The starting design is a nanobody (VHH) directed at a HicB family antitoxin from a type II toxin-antitoxin system of Hyphomicrobiales. It has no reliably predicted position on this target. All structures here are computed, and every effect on binding is a judgement drawn from a model's rating of the interface, not a measurement.

Target sequence, possibly a single domain: MRHFLAILEDAGPNHAVGVWFPDVPGCFSAGDTFDEALVNAREALASHLALLRSEGAALPSPRTIEELKRDSEVAGELKDYIVAAVDYDEAAISEAAE

Starting nanobody: QVQLVESGGGLVQAGDSLRLSCAASGRIPSGYTMGWFRQAPGKERERVASIRLQDGTTDYADSVKGRFTISRDNAKRTLYLQMNTLKPEDTAVYYCAAISFVGVEYWGQGTQVTVSS

In silico complex, binder last:
Amino acid sequence: MRHFLAILEDAGPNHAVGVWFPDVPGCFSAGDTFDEALVNAREALASHLALLRSEGAALPSPRTIEELKRDSEVAGELKDYIVAAVDYDEAAISEAAE
Amino acid sequence: QVQLVESGGGLVQAGDSLRLSCAASGRIPSGYTMGWFRQAPGKERERVASIRLQDGTTDYADSVKGRFTISRDNAKRTLYLQMNTLKPEDTAVYYCAAISFVGVEYWGQGTQVTVSS
Repeated sequence: MRHFLAILEDAGPNHAVGVWFPDVPGCFSAGDTFDEALVNAREALASHLALLRSEGAALPSPRTIEELKRDSEVAGELKDYIVAAVDYDEAAISEAAE
Repeated sequence: QVQLVESGGGLVQAGDSLRLSCAASGRIPSGYTMGWFRQAPGKERERVASIRLQDGTTDYADSVKGRFTISRDNAKRTLYLQMNTLKPEDTAVYYCAAISFVGVEYWGQGTQVTVSS
């Protein structure tokens, strides 16, 4: 299993936990708790990659935490928010790219 | 906390151009979309243009397509709206917004744009 790193934002008690992926633009999820948001993020990631495959688009490549720390547009978020690894099935996605 | 401050509004004649700016007091999460909304007297606030921060994907209301251009400068934390070929029906208070996946998280105070015929 490979993973993309996700960023989780808790905007307060009256807001859902939001999740987005620095390396997968347009892919997001949410949940009432961090755990629910992460469960939903796995499904959102799989669905988004499957959509890209079905459109013939290039699939994004995941960056490591160290690589993201060197990206000035992302580095501040790694300090401010919770970061999680979200797994995906690379073999299933790679086969679809054909 | 992030504050959004609009500037660049004013009174212009039909056919003129204006450029609105929106300065953010802090970092906007890269997963957000930034947008411009407007509200004319007696009407509901409507989305004018938006830009996804992750990849720059833009979207425009039909009424402004081809005339307005949204853009951003990440280094200056500034969002822009270039408004060309202004019409009297563009008269409104224009608001900058930062939009999460669950809704607008931050609104600016607004800047008045008035287009006379």

Residues are numbered sequentially along each chain, not by an antibody scheme. Replacements are always in the binder, and each variant is built from and compared with the best design so far.

## Variant 1: positions 31 and 54

Gly31→Asn/Gln54→Ser alters CDR1 and CDR2, where neither residue has a defined contact. Predicted affinity decreases. The binder remains unplaced, so no contact explains the result.

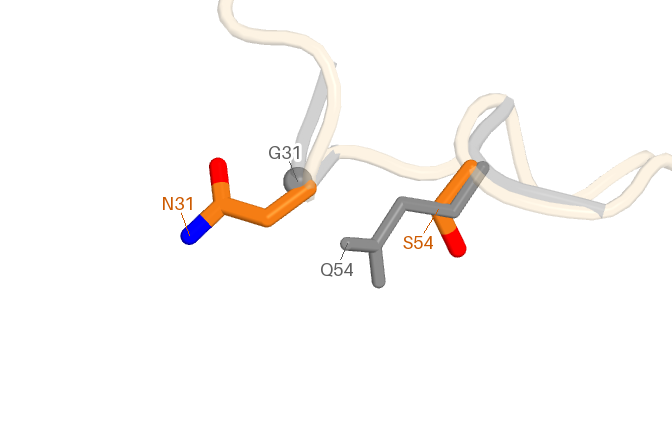
Gly31→Asn/Gln54→Ser, with the old binder laid onto the new pose and no target residue near enough to draw; close-ups show old side chains gray, new ones orange and target residues blue. Throughout, dashed lines are the polar contacts of just the one model drawn; some don't hold up in repeat predictions, and the text doesn't count them.

## Variant 2: positions 32 and 101

Tyr32→Gln/Phe101→Leu removes aromatic rings from CDR1 and CDR3, neither with a known partner. The result is a decrease in predicted affinity. With the docking still uncertain, the cause is unclear.

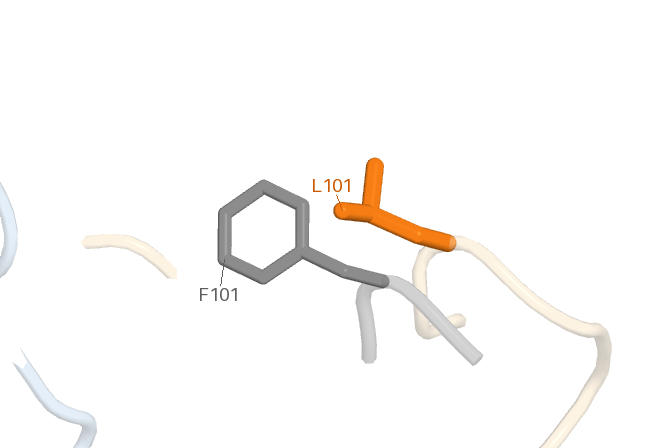
Phe101→Leu, with the old binder laid onto the new pose and no target residue within drawing range.

## Variant 3: positions 30 and 101

Ser30→Lys/Phe101→Trp adds a charge to CDR1 and a larger ring to CDR3, again without established contacts. Predicted affinity falls, and no dependable binding mode emerges to interpret.

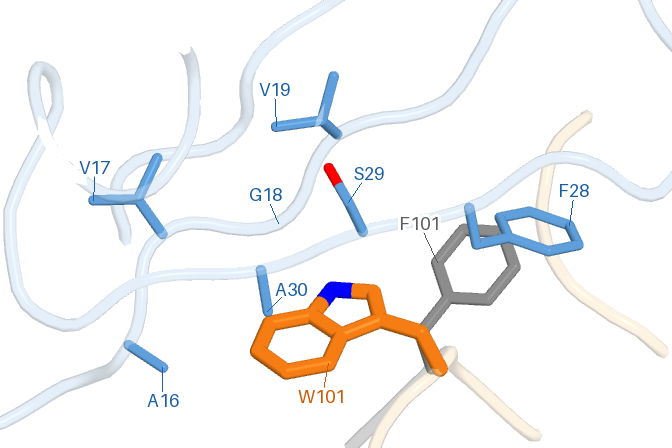
Phe101→Trp beside target residues Ala16 to Val19 and Phe28 to Ala30.

## Variant 4: positions 27 and 29

Arg27→Ser/Pro29→Tyr takes a charge and a rigid proline out of CDR1; neither has an assigned partner. Predicted affinity decreases. The placement stays unresolved, and the starting design is kept.

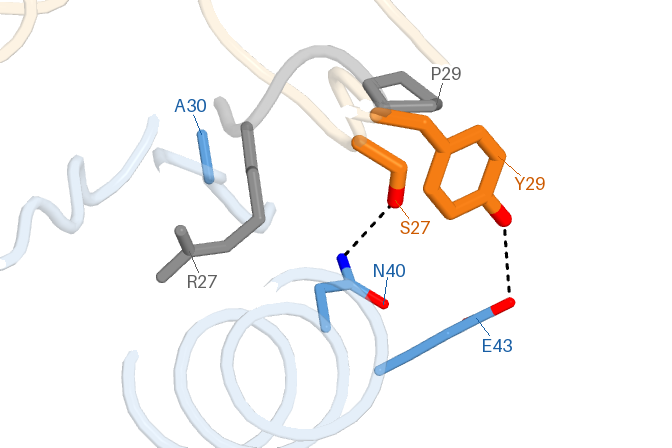
Arg27→Ser/Pro29→Tyr, with the old binder laid onto the new pose, near target Ala30, Asn40 and Glu43.

## Variant 5: positions 27 and 105

Arg27→Lys/Glu105→Leu keeps a positive charge in CDR1 and removes a negative one from CDR3. Neither old residue has a defined contact.

Predicted affinity increases, and both replacements carry forward. The binder now settles into place, with Lys27 hydrogen-bonding to the backbone of target Ser72 and Glu73, while Leu105 finds no lasting partner. The lysine may help anchor CDR1, or losing a negative charge may ease the approach to an acidic target. The pair does not separate these possibilities.

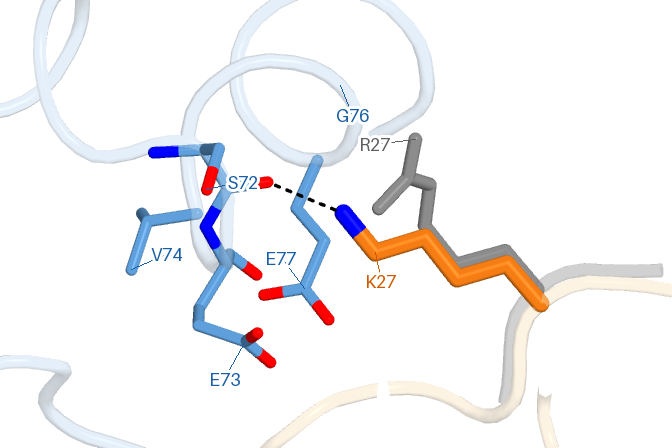
Arg27→Lys beside target Ser72, Glu73, Gly76 and Glu77.

## Variant 6: positions 27 and 52

Lys27→Ser/Arg52→Ile replaces the lysine bonded to the target backbone and a CDR2 arginine resting against target Gly26.

Predicted affinity drops, and the placement becomes uncertain. Serine is probably too short to reach the same backbone, though the branched isoleucine may also fit poorly.

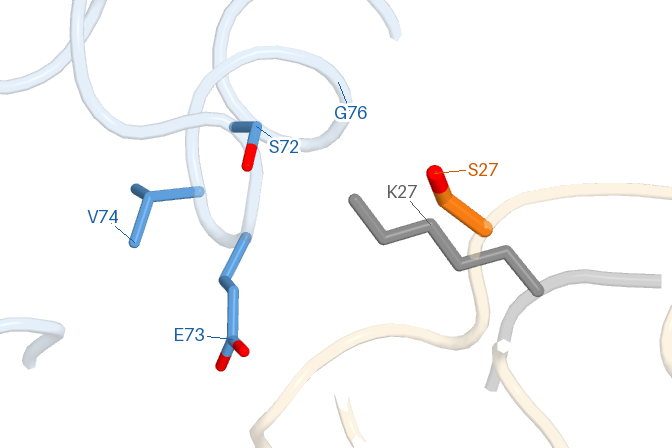
Lys27→Ser near target Ser72, Glu73, Val74 and Gly76.

## Variant 7: positions 29 and 52

In Pro29→Phe/Arg52→His, the proline being replaced lies against target Trp20 and the arginine against target Gly26.

A large decrease in predicted affinity follows, with no clear docking. Proline offers a compact nonpolar surface and restricts the backbone, so phenylalanine could crowd Trp20 or reshape CDR1. Histidine may share the blame.

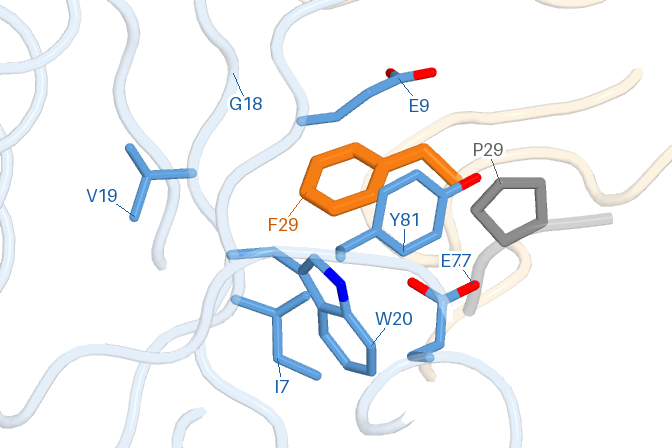
Pro29→Phe among target Glu9, Trp20, Glu77 and Tyr81.

## Variant 8: positions 31 and 32

Gly31→Phe/Tyr32→His changes neighbors in CDR1. Gly31 only grazes target Trp20, whereas Tyr32 lies against target Glu9 and hydrogen-bonds to it.

Predicted affinity decreases sharply, and the binder loses its defined position. There may be no room for a ring at 31, and histidine may fall short of the bond made by the tyrosine hydroxyl.

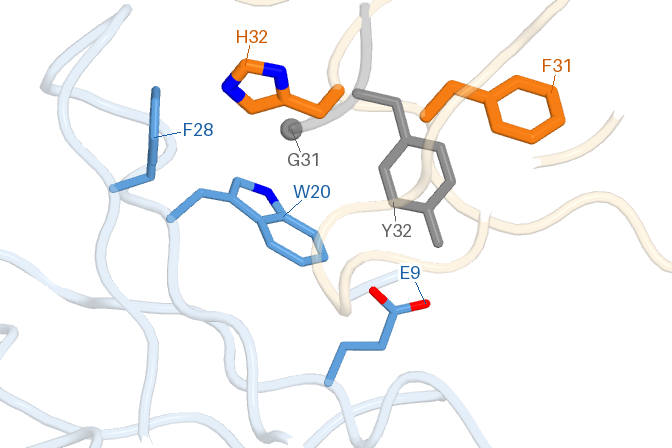
Gly31→Phe/Tyr32→His, laid onto the earlier design's pose, with target Glu9, Trp20 and Phe28.

## Variant 9: positions 30 and 54

Ser30→Arg/Gln54→Ser alters polar contacts in CDR1 and CDR2. Ser30 hydrogen-bonds to target Trp20 and Glu77, engaging Glu77 through its backbone too. Gln54 bonds to the backbone of target Phe21 and Gly26 and touches Pro25.

Predicted affinity is much lower, and no trustworthy arrangement remains. Arginine is probably too long for the serine's close-range bonds, even with an acid nearby, while Ser54 may be too short to reach the target's loop.

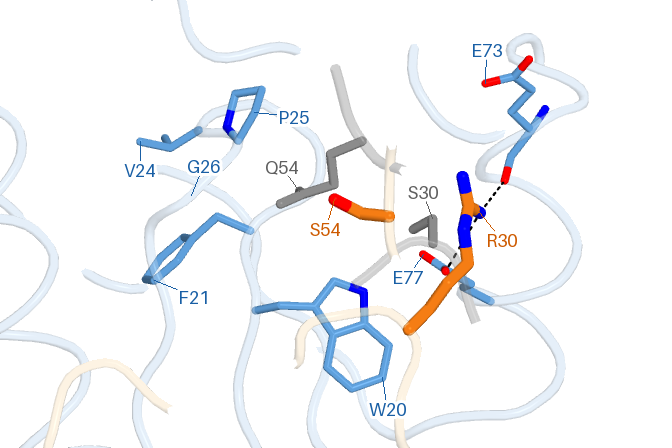
Ser30→Arg/Gln54→Ser with target Trp20, Phe21, Pro25, Gly26 and Glu77.

## Variant 10: positions 27 and 104

Lys27→Arg/Val104→Lys restores the original residue at 27, where lysine bonds to the backbone of target Ser72 and Glu73. It also replaces a CDR3 valine that has no consistent contact.

Predicted affinity increases, making this the best design so far. Arg27 lies against target Gly76 and forms a salt bridge with Asp80, both in a helix. Lys104 pairs with target Glu9 and rests on Ala11 and His15. Elsewhere, binder Pro29 gains contact with target Tyr81, and the backbone of binder Val102 bonds to target His15. Long, positive side chains plausibly suit these acidic sites, although neither replacement can be credited alone.

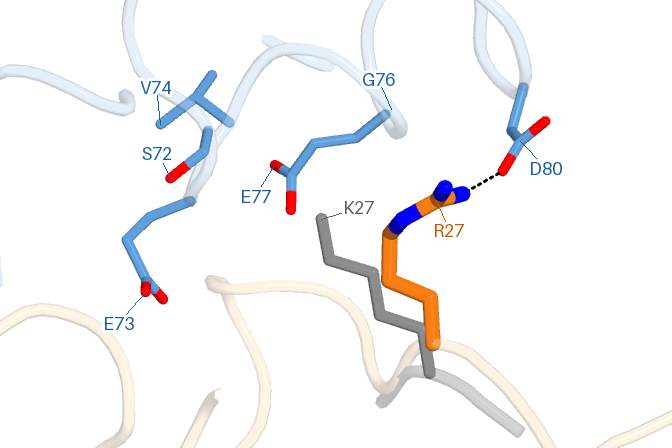
Lys27→Arg beside target Glu73, Gly76, Glu77 and Asp80.

## Variant 11: positions 54 and 55

Gln54→Leu/Asp55→Gly makes CDR2 less polar. Both old residues touch target Pro25, and Gln54 also bonds to the backbone of Phe21 and Gly26.

Predicted affinity rises, and the pair is retained. Leu54 nestles against target Pro22 and Pro25, Gly55 just brushes Pro25, and binder Arg52 now meets target Phe28. Nonpolar contact with the proline rings may outweigh the lost hydrogen bonds. Removing the aspartate could also reduce repulsion or free the turn.

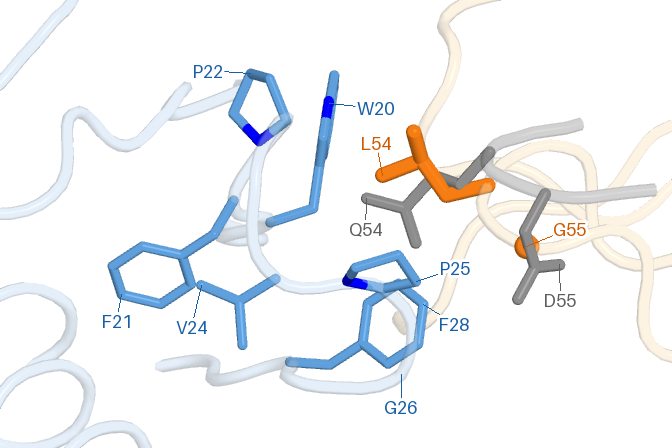
Gln54→Leu/Asp55→Gly with target Trp20, Pro22, Pro25 and Phe28.

## Variant 12: positions 100 and 102

Ser100→Asn/Val102→Ile modestly enlarges CDR3 side chains. Ser100 skims target Glu9, while Val102 sits against target Ala16 and makes a backbone hydrogen bond to His15.

Predicted affinity falls steeply, and the docking becomes unreliable. Backbone bonds require a close approach, so even a little extra bulk at either position might push the loop out of place.

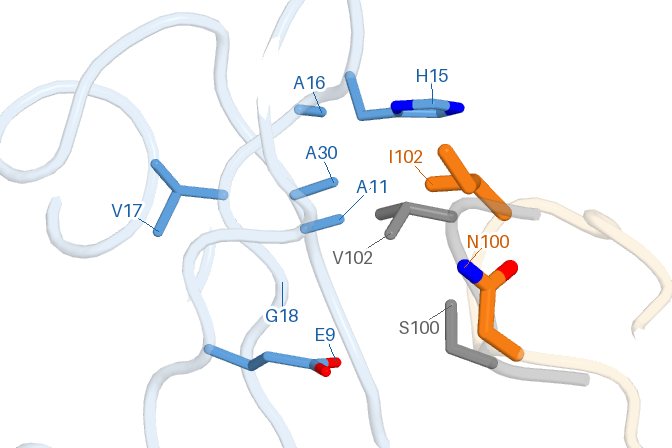
Ser100→Asn/Val102→Ile near target Glu9, His15, Ala16 and Ala30.

## Variant 13: positions 52 and 105

Arg52→Leu/Leu105→Glu replaces the arginine lying on target Phe28 and restores the original glutamate at 105, where leucine has no stable partner.

Predicted affinity increases, and both replacements are kept. Leu52 maintains the Phe28 contact, Glu105 stays unengaged, and the binder's framework Asn74 gains a hydrogen bond to target Glu73. Leucine may cover the ring without the cost of partly burying a charge. Its shape could matter too, since isoleucine appeared in a weaker variant, albeit alongside another replacement.

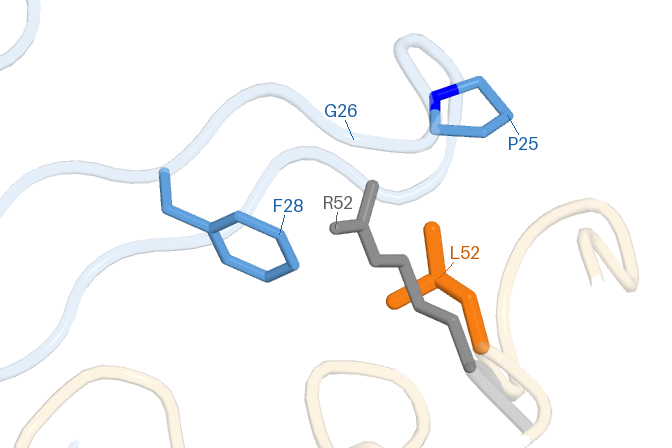
Arg52→Leu beside target Pro25, Gly26 and Phe28.

## Variant 14: positions 52 and 104

Leu52→Tyr/Lys104→Arg enlarges both residues. Leu52 touches target Phe28, and Lys104 lies along target Ala11 and His15, no longer showing its salt bridge to Glu9.

The variant shows a decrease in predicted affinity. Tyr52 reaches Pro25 as well as Phe28, while Arg104 bridges to Glu9 and keeps Ala11 but loses His15. These contacts do not clearly explain the decline; an added salt bridge need not improve the overall fit.

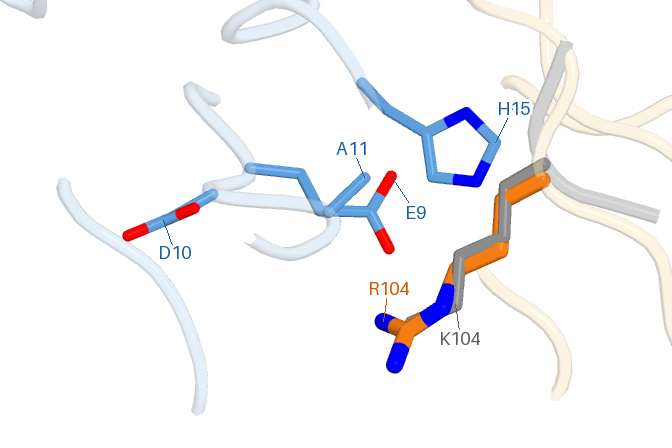
Lys104→Arg with target Glu9, Asp10, Ala11 and His15.

## Variant 15: positions 31 and 54

Gly31→His/Leu54→Arg replaces a glycine in light contact with target Trp20 and Phe28, and a leucine now fitted against Trp20, Pro22 and Pro25.

Predicted affinity decreases greatly. His31 bonds to Glu9 and presses on Trp20 and Phe28. Arg54 bonds to the Pro22 backbone and keeps Pro25, but gives up the nonpolar contacts with Trp20 and Pro22. Binder Asn74 also stops resting against target Glu73. A charge probably suits this ring-rich patch poorly, and bulk at 31 may shift the binder.

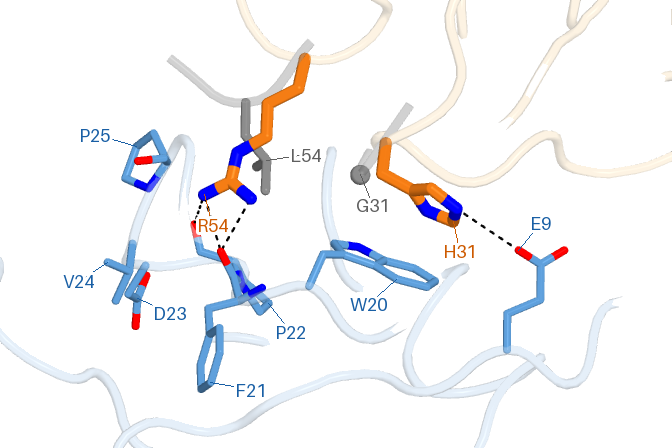
Gly31→His/Leu54→Arg with target Glu9, Trp20, Pro22 and Pro25.

## Variant 16: positions 31 and 32

Gly31→Asp/Tyr32→Phe changes the glycine that skims target Trp20 and Phe28, and removes the hydroxyl from the tyrosine bonded to target Glu9.

The predicted affinity drop is large, and the binder has no settled position. Phenylalanine cannot make the side-chain hydrogen bond, and aspartate may repel Glu9. Every variant replacing Gly31 fares worse, suggesting a need for glycine's size or flexibility, though none tests it alone.

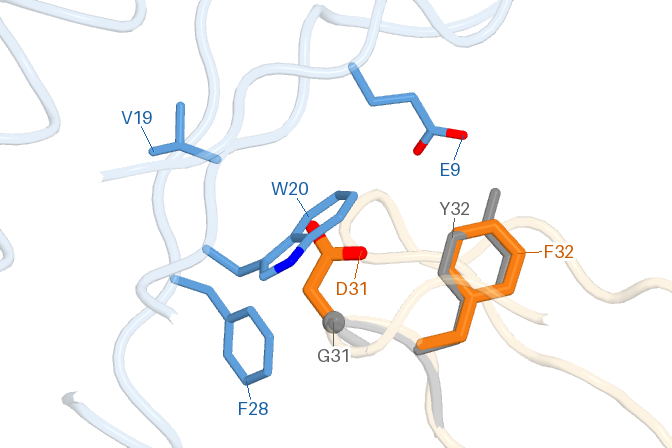
Gly31→Asp/Tyr32→Phe, laid onto the earlier design's pose, with target Glu9, Trp20 and Phe28.

## What the predictions favor

The best design overall is variant 13, with a confidently modelled interface and far higher predicted affinity than the start. Its net replacements are Arg52→Leu/Gln54→Leu/Asp55→Gly/Val104→Lys.

Final nanobody: QVQLVESGGGLVQAGDSLRLSCAASGRIPSGYTMGWFRQAPGKERERVASILLLGGTTDYADSVKGRFTISRDNAKRTLYLQMNTLKPEDTAVYYCAAISFVGKEYWGQGTQVTVSS

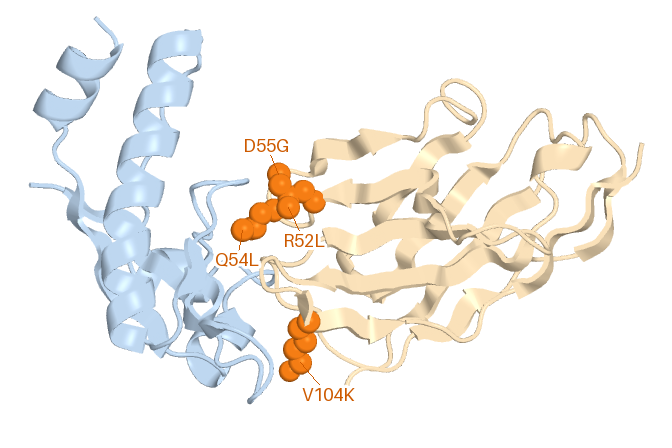
The final complex, with the target pale blue, the binder pale orange and side chains that differ from the start as orange spheres.

The predictions favor nonpolar contact with the target's exposed rings. Binder Pro29 meets Trp20 and Tyr81, Leu52 meets Phe28, and Leu54 covers Trp20, Pro22 and Pro25, with a small Gly55 beside it. Binder Phe101 lies across target Phe28, Ser29 and Ala30.

The target's acids call for well-placed polar partners: binder Arg27 for Asp80, Ser30 for Glu77, Tyr32 for Glu9 and Asn74 for Glu73. In CDR3, the favored residues are a compact Val102, whose backbone bonds to target His15, and Lys104 along target Ala11 and His15.

Since all replacements come in pairs, the cautions for individual positions are inferences. The predictions argue against extra bulk at binder positions 29 to 31, 100 and 102, losing the Tyr32 hydroxyl, a short side chain at 27, a ring at 52, and a charged or very short residue at 54.